Client: The target is a PqqD family protein from an Oscillospiraceae bacterium. The site mixes strands, loops and helices, with greasy side chains beside polar ones. How can a nanobody cover the former while satisfying the hydrogen bonding of the latter?

The target sequence: MPPWWPFRECKRRIDMIRSDEFIKRKIGTQFVIVAVGTASKKFSGMISVNSTGSFIWDQLEKNITMDELVAALTDYYDIDAETARRDAEGFVDTLKGVGAIAE

The starting nanobody: DVQLVESGGGSVQAGGSLRLSCAASGRTSSIDAMAWFRQAPGKEREFVVAIDLSDGSTSYADSVKGRFTISVDNAKDTVYLQMNSLKPEDTAVYYCAAIRLSGSRQWSVNYWGLGTQVTVSS

Here is the predicted structure of the unmutated complex.
């Protein structure tokens, strides 16, 4: 097997950043993330989020790794890292599915 | 498992009024907010207005403030959009949306229906 086989000392940095074709709007005590531009033709819906989901969205304004996003969640909220990672991964996967994460 | 039915669209001259309705059925007790969006021919779908069902607070797009009013019935399963002082620029298909967020979820994906056509002629 090639030297790429896993757990190499060097970490791969995988940056994530939200697409500028999605906007967040506040509705009362809640937020929605709505596709605009070309994205609105591909995704006929919206994503509602609570304050925690809104926080994750805000962190995605600039390039961030999953490890950094999890650290931001555990620094801001009283939650353990395993819970923070599960929630962040699930939300980021949803965002990727609707095209809300820029490539 | 929530169905939304928009109605009340039609044709009207500029300066006129229309009242849209959105009836929700199914598991409506989990709806946290209701919203209207619109899409004009050749344009992007845009936010118009929403109402938070827990406290009645509203959010309006700048282009409709002072002209449009959202309201909800006592049972919170019908939402209305009163559209006054209509302009040709308001011509669009209007979509209703229900925003559902369970207490333990950080997010949910929501969809909208077929919409109702509003046409404002000059």
């Amino acid at each position: 097997m090639p030297p790429w086989w896993p757990f190499r000392e060097c970490k791969r940095r995988i940056d994530m950043i939200r697409s500028d074709e999605f906007i967040k709007r506040k509705i009362g005590t809640q937020f929605v993330i709505v596709a605009v531009g070309t994205a609105s033709k591909k995704f006929s819906g919206m994503i509602s989020v609570n304050s925690t989901g809104s926080f994750i969205w805000d962190q995605l304004e600039k390039n961030i790794t999953m490890d950094e996003l999890v650290a931001a969640l555990t620094d801001y909220y009283d939650i353990d890292a395993e819970t923070a990672r599960r929630d962040a991964e699930g939300f980021v996967d949803t965002l990727k599915g609707v095209g809300a994460i820029a490539e | 498992d929530v169905q939304l039915v928009e109605s009340g669209g039609g044709s009207v001259q500029a300066g006129g009024s229309l009242r849209l309705s959105c009836a929700a059925s199914g598991r409506t007790s989990s709806i946290d907010a209701m919203a209207w969006f619109r899409q004009a021919p050749g344009k992007e779908r845009e936010f118009v207005v929403a109402i938070d069902l827990s406290d009645g607070s509203t959010s309006y797009a700048d282009s409709v403030k002072g002209r449009f009013t959202i309201s909800v019935d006592n049972a919170k399963d019908t939402v209305y959009l009163q559209m006054n002082s209509l302009k040709p620029e308001d011509t669009a298909v209007y979509y209703c949306a229900a925003i559902r967020l369970s207490g333990s979820r950080q997010w949910s994906v929501n969809y909208w229906g077929l919409g109702t056509q509003v046409t404002v002629s000059s």

Consultant: That depends on both the shape and the chemistry of each side chain. All structures here are computer models, and the binding effects are predicted from them rather than measured. Numbering is sequential along each chain, not an antibody scheme.

Client: What does I51P do in the nanobody's CDR2?

Consultant: The starting design has no reliable pose, so Ile51 has no known partners. The mutant is predicted to bind worse, and its pose is also uncertain. Proline may strain the backbone, but no contacts explain the result.

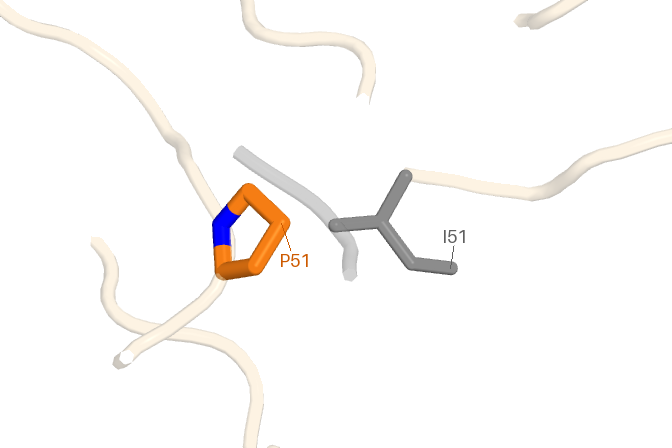
I51P, with the old binder laid onto the new pose, shows the old side chain in gray and the new in orange; target residues, blue in these close-ups, are too distant to be drawn. Here and below, any dashes link polar atoms that lie close in one sampled model; only those that persist from model to model count as bonds in the text.

Client: What about D32S in CDR1 with L101M in CDR3?

Consultant: Neither Asp32 nor Leu101 has a defined partner yet. This mutant is expected to be a stronger binder and becomes the running best. Ser32 hydrogen-bonds to the target's Gln30, while Met101 lies against its Ser48, Val49 and Asn50. A small polar group and a flexible greasy chain plausibly suit these spots, though their contributions cannot be separated.

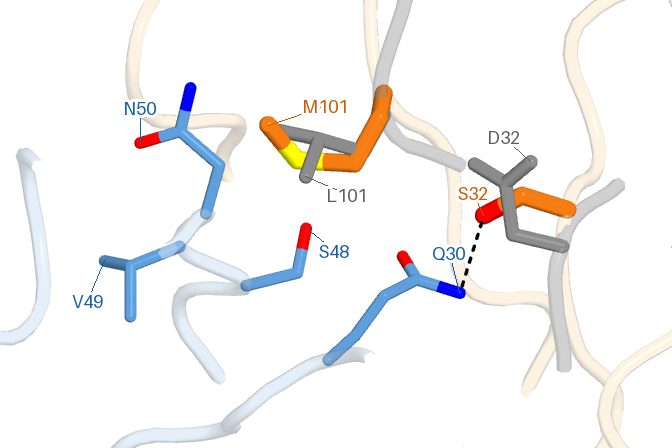
D32S and L101M with target Gln30, Ser48, Val49 and Asn50.

Client: And D52N in CDR2?

Consultant: Asp52 hydrogen-bonds to the target's Thr29, including its backbone. The change is expected to hurt greatly, and no dependable pose remains. Asparagine removes the charge and replaces an accepting oxygen with a donor group, which may suit that loop poorly.

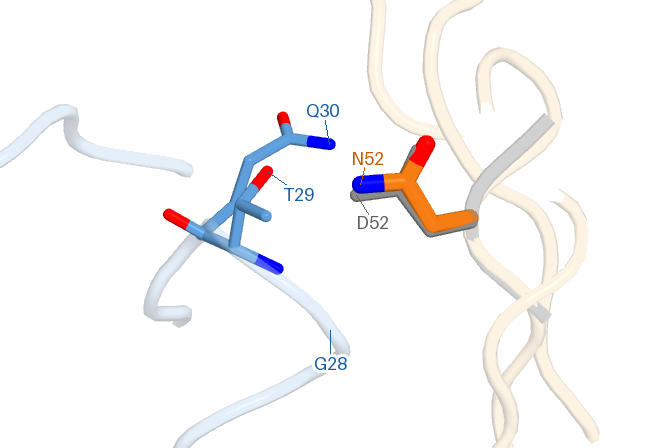
D52N, laid onto the earlier pose, with target Gly28, Thr29 and Gln30.

Client: How does A33V fare in CDR1?

Consultant: Ala33 only grazes the target's Ile27 and Gln30. With valine, the design is predicted to bind worse, so alanine stays. The pose becomes uncertain, and such light contacts offer no clear explanation.

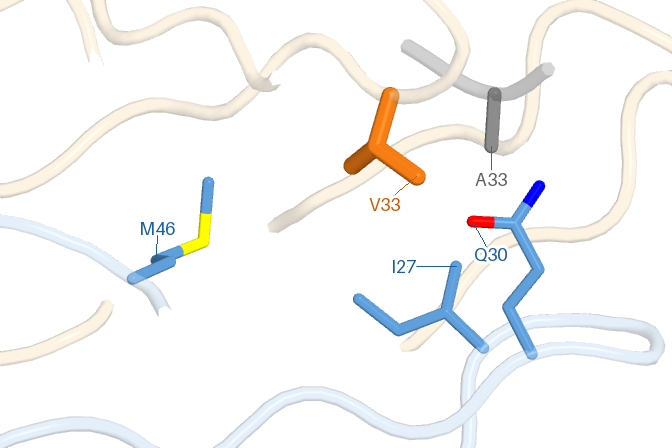
A33V with target Ile27, Gln30 and Met46.

Client: Suppose CDR3 takes R100I and V109T.

Consultant: Arg100 bonds through its backbone to the target's Ser48, and Val109 rests on target Phe43. The mutant is expected to be a much weaker binder, with no settled pose. Threonine may put an unwelcome hydroxyl against the ring, or isoleucine may disturb the loop.

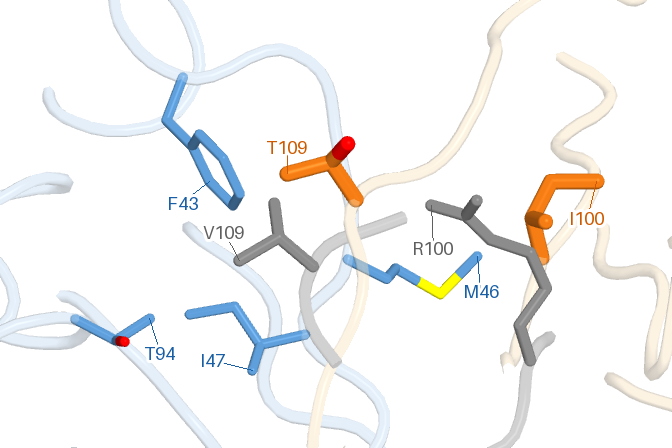
R100I and V109T with target Phe43, Met46, Ile47 and Thr94.

Client: What about S59R in CDR2 with S108M in CDR3?

Consultant: Ser59 brushes the target's Lys26 and Gly28, while Ser108 pairs its backbone with target Ser48. Together the changes are expected to hurt badly. No convincing pose survives. Methionine could crowd the backbone pairing, or arginine could be repelled by the lysine.

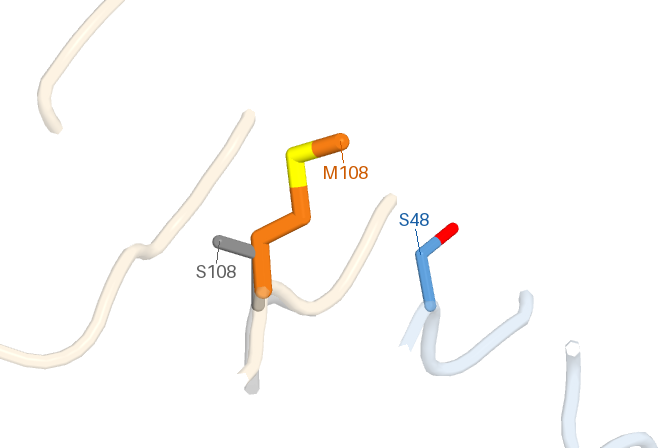
S108M with target Ser48.

Client: And Y111I in CDR3?

Consultant: Tyr111 leans on the target's Phe43. Isoleucine is predicted to bind worse and leaves the pose in doubt. It is greasy too, but probably cannot reproduce the broad contact of an aromatic ring.

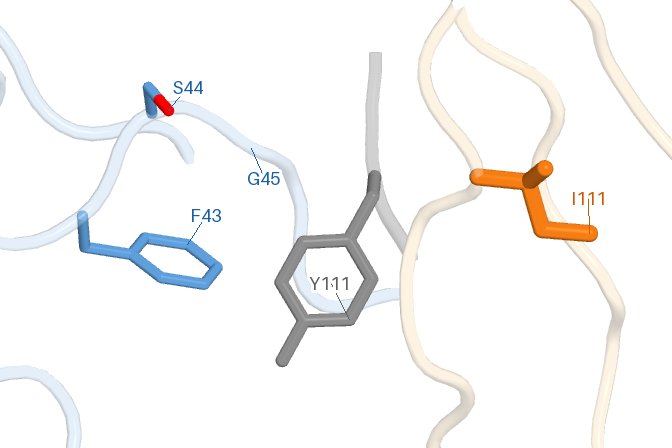
Y111I with target Phe43, Ser44 and Gly45.

Client: What happens with Q106A and S108A in CDR3?

Consultant: Gln106 hydrogen-bonds to the target's Asn50 through backbone and side chain, and touches Asn50, Thr52 and Asp87. Ser108 has its backbone bonds to target Ser48. The mutant is predicted to bind about as well, so the running best stands. Both alanines keep the backbone bonds, Ala106 still touches Thr52, and the binder's Trp107 gains contact with target Ile47. The main chain seems to do much of the work here, though the new contact may offset a loss.

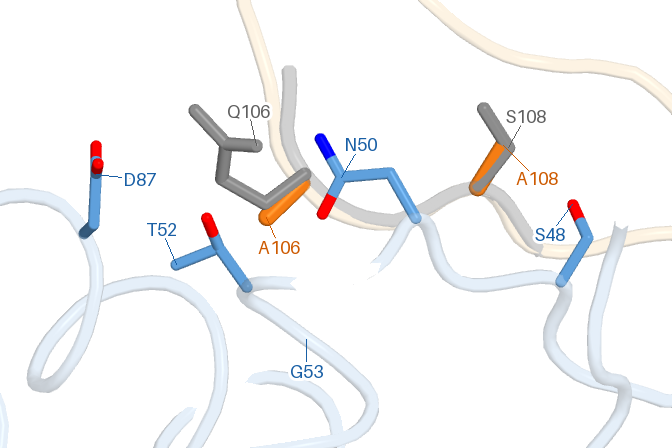
Q106A and S108A with target Ser48, Asn50, Thr52 and Asp87.

Client: What does W107R do in the same loop?

Consultant: Trp107 sits against the target's helical Asp87, Gly90, Phe91 and Thr94, and hydrogen-bonds to Thr94. The mutant is expected to be a far weaker binder and cannot be placed reliably. Although arginine might pair with Asp87, this largely nonpolar surface probably needs the wide indole ring.

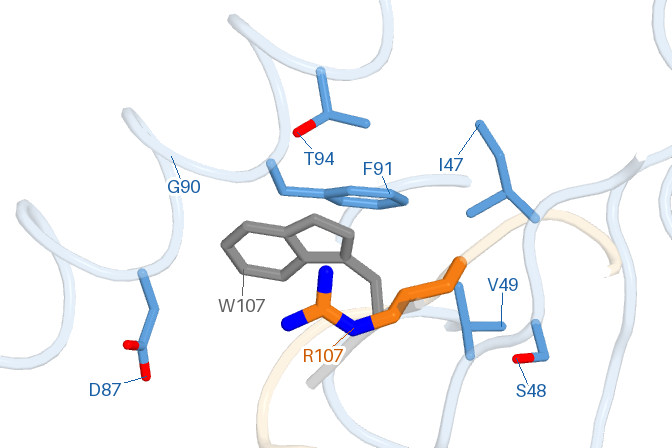
W107R, laid onto the earlier pose, with target Ile47, Asp87, Gly90, Phe91 and Thr94.

Client: And Q106N?

Consultant: Gln106 bonds to the target's Asn50 and also reaches Thr52 and Asp87. Shortening it is expected to help, and this becomes the running best. Asn106 keeps the hydrogen bonds and the packing on Asn50 and Thr52, but leaves Asp87. The shorter amide may do the same job with less flexibility to give up.

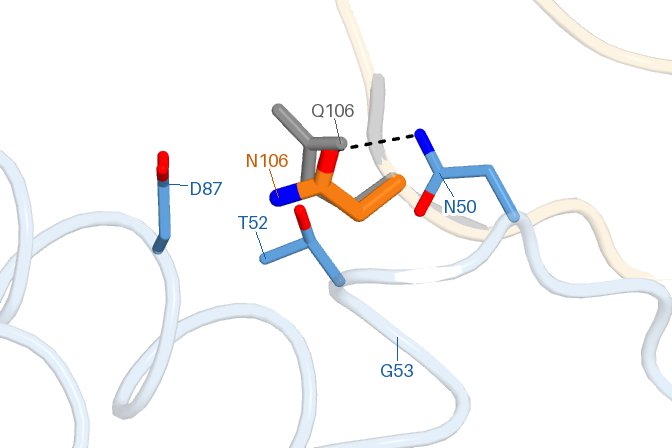
Q106N with target Asn50, Thr52, Gly53 and Asp87.

Client: How about D52Y with M101Y?

Consultant: Asp52 bonds to the target's Thr29, and Met101 covers its Ser48, Val49 and Asn50. This mutant is predicted to bind far worse. Neither tyrosine holds a lasting contact, and the pose shifts. The binder's Arg105 gains a backbone bond to target Asn50, but its Ser32, Phe37 and Phe47 lose target Gln30, Met46 and Arg25, respectively. Either ring may be too bulky.

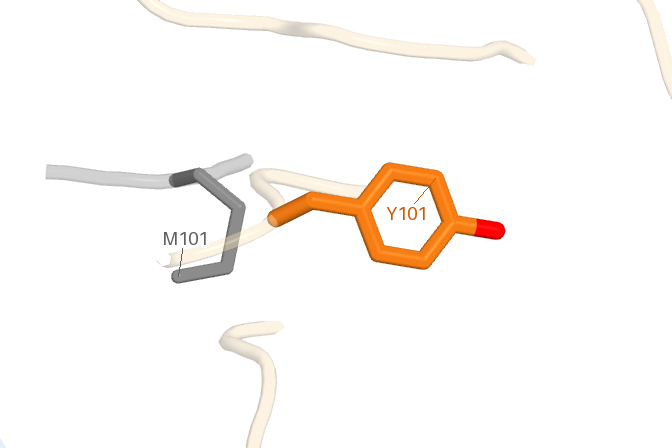
M101Y, with the old binder laid onto the new pose and no target residue near enough to draw.

Client: What about I99S in CDR3?

Consultant: Ile99 nestles among the target's Ile27, Val32 and Met46. Serine is expected to hurt greatly, leaving no trustworthy pose. A small hydroxyl side chain probably leaves this hydrophobic patch unfilled.

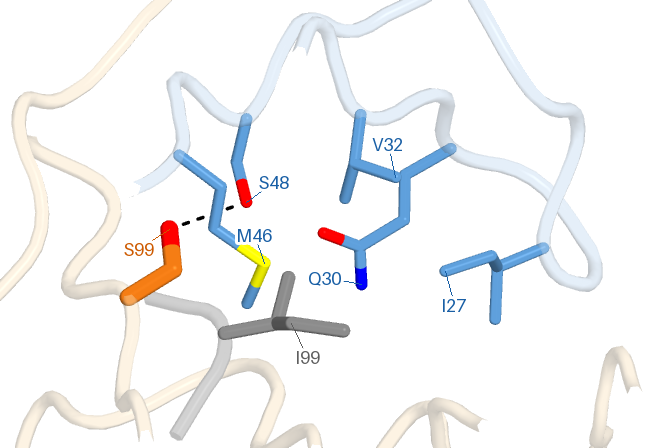
I99S with target Ile27, Gln30, Val32 and Met46.

Client: And A97V, at the base of CDR3?

Consultant: Ala97 scarcely reaches the target's Met46. The mutant is predicted to bind better and takes over as the running best. Val97 now presses on Met46, so its extra methyl groups probably close a small nonpolar gap.

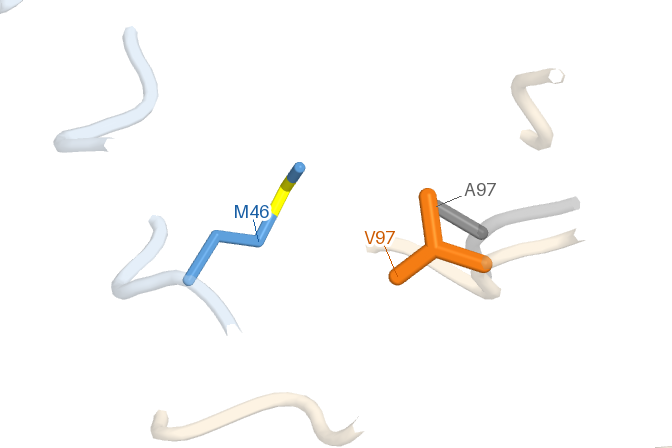
A97V with target Met46.

Client: What do I99H and Y111L do together?

Consultant: Ile99 contacts the target's Ile27 and Val32, and Tyr111 its Phe43. The result is expected to be a much weaker binder, with an unresolved pose. Histidine brings polarity to a greasy patch and leucine removes a ring, so either could be responsible.

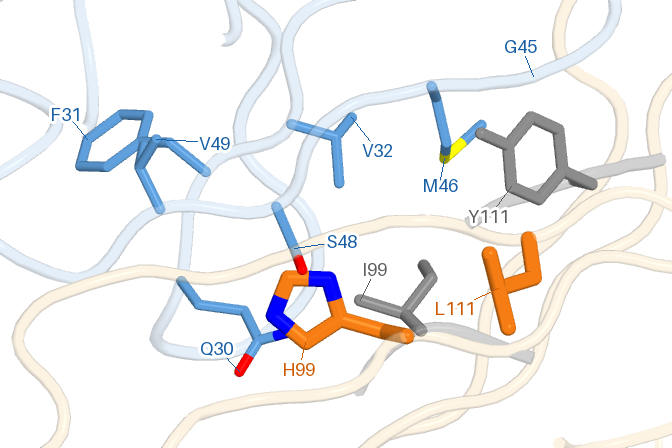
I99H and Y111L, laid onto the earlier pose, with target Gln30, Val32, Gly45 and Met46.

Client: And N110M in CDR3?

Consultant: Asn110 pairs its backbone with the target's Met46 and hydrogen-bonds to its Ser48. Methionine is predicted to bind much worse. It keeps the backbone pairing and touches Met46, but the Ser48 bond goes and the pose moves. The binder's Asp1, Arg27 and Val109 pick up target Gly97, Asp93 and Ile47, while its Ser32, Phe37 and Glu44 lose target Gln30, Met46 and Gly37. The amide may be what keeps the loop aligned.

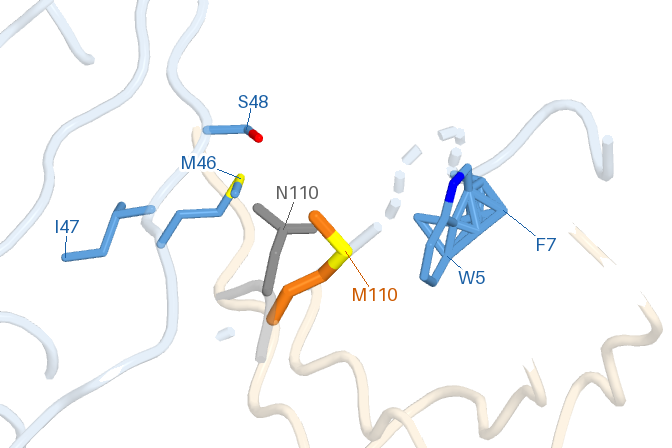
N110M with target Met46, Ile47 and Ser48.

Client: How does W107Y with S108H fare?

Consultant: Trp107 contacts the target's Ile47, Gly90, Phe91 and Thr94, bonding to that threonine, while Ser108's backbone holds target Ser48. The pair is expected to hurt severely, and the pose becomes unreliable. Tyrosine may cover too little, or histidine may crowd a position where serine and alanine fit.

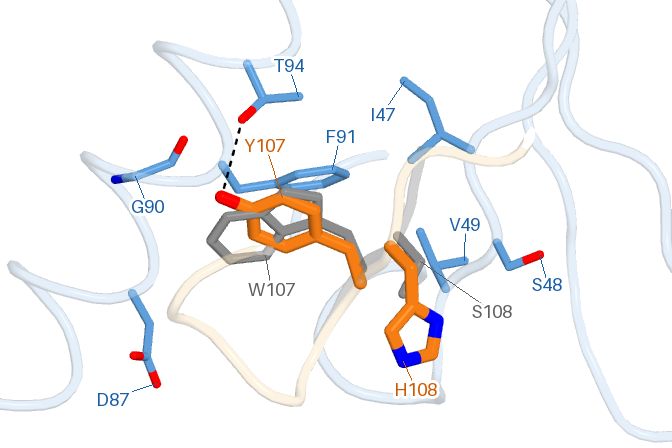
W107Y and S108H with target Ile47, Ser48, Gly90, Phe91 and Thr94.

Client: What about S32L with A33V?

Consultant: Ser32 hydrogen-bonds to the target's Gln30, and Ala33 skims its Ile27. This mutant is expected to be a stronger binder, making it the running best. Leu32 and Val33 both pack against Gln30, replacing the hydrogen bond. The binder's Asp52 adds packing on target Thr29, while its Ala50 leaves Ile27. Since A33V alone was predicted to hurt earlier, its effect probably depends on Leu32 or on the changes adopted in between.

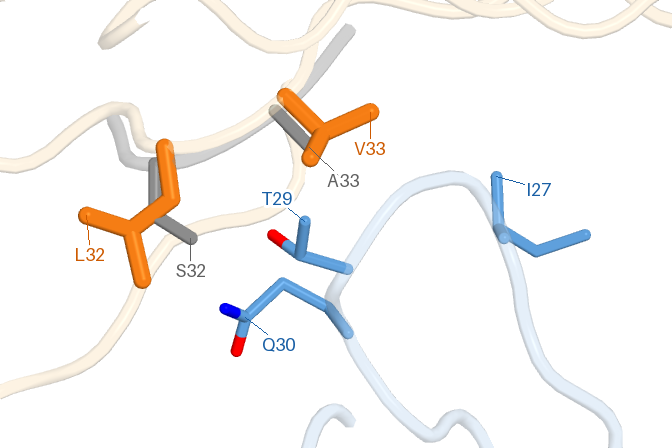
S32L and A33V with target Ile27, Thr29 and Gln30.

Client: And V109S?

Consultant: Val109 rests against the target's Phe43. With serine, the design is predicted to bind far worse and has no firm pose. As with the threonine-containing mutant, a polar group is probably a poor partner for that ring.

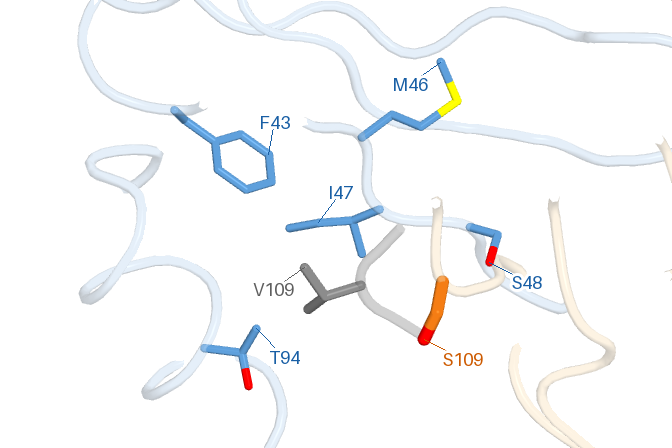
V109S, laid onto the earlier pose, with target Phe43, Met46 and Ile47.

Client: Which design is best overall?

Consultant: The one carrying D32L, A33V, A97V, L101M and Q106N. It is predicted to bind far better than the start, and its modelled interface is well defined.

Its sequence: DVQLVESGGGSVQAGGSLRLSCAASGRTSSILVMAWFRQAPGKEREFVVAIDLSDGSTSYADSVKGRFTISVDNAKDTVYLQMNSLKPEDTAVYYCVAIRMSGSRNWSVNYWGLGTQVTVSS

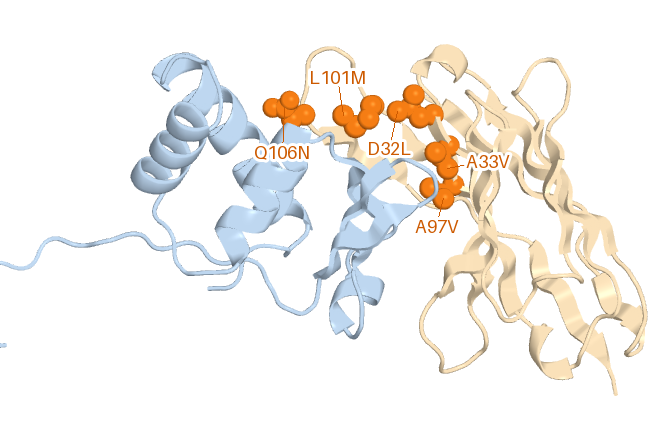
The final complex, with the target pale blue, the binder pale orange and side chains differing from the start as orange spheres.

Client: So what does this target want from a binder?

Consultant: The predictions favor backbone pairing, with the binder's Asn106, Ser108, Asn110 and framework Trp112 meeting target Asn50, Ser48, Met46 and Ser44. Around this, they favor nonpolar side chains: Val97, Ile99 and framework Phe37 and Phe47 on the target's Ile27, Val32 and Met46 patch, Val109 and Tyr111 on its Phe43, and Trp107 against its helix. Flexible Met101 suits the target's Ser48 to Asn50 stretch, and Leu32 with Val33 suits its Gln30.

They also favor short polar groups on the binder: Asp52 for target Thr29, Asn106 for Asn50 and Asn110 for Ser48. They argue against polar residues at binder positions 99 and 109 and against replacing Asp52, Trp107, Asn110 or Tyr111. Bulk at 108 and a ring at 101 also look unfavorable, though that evidence comes only from paired changes.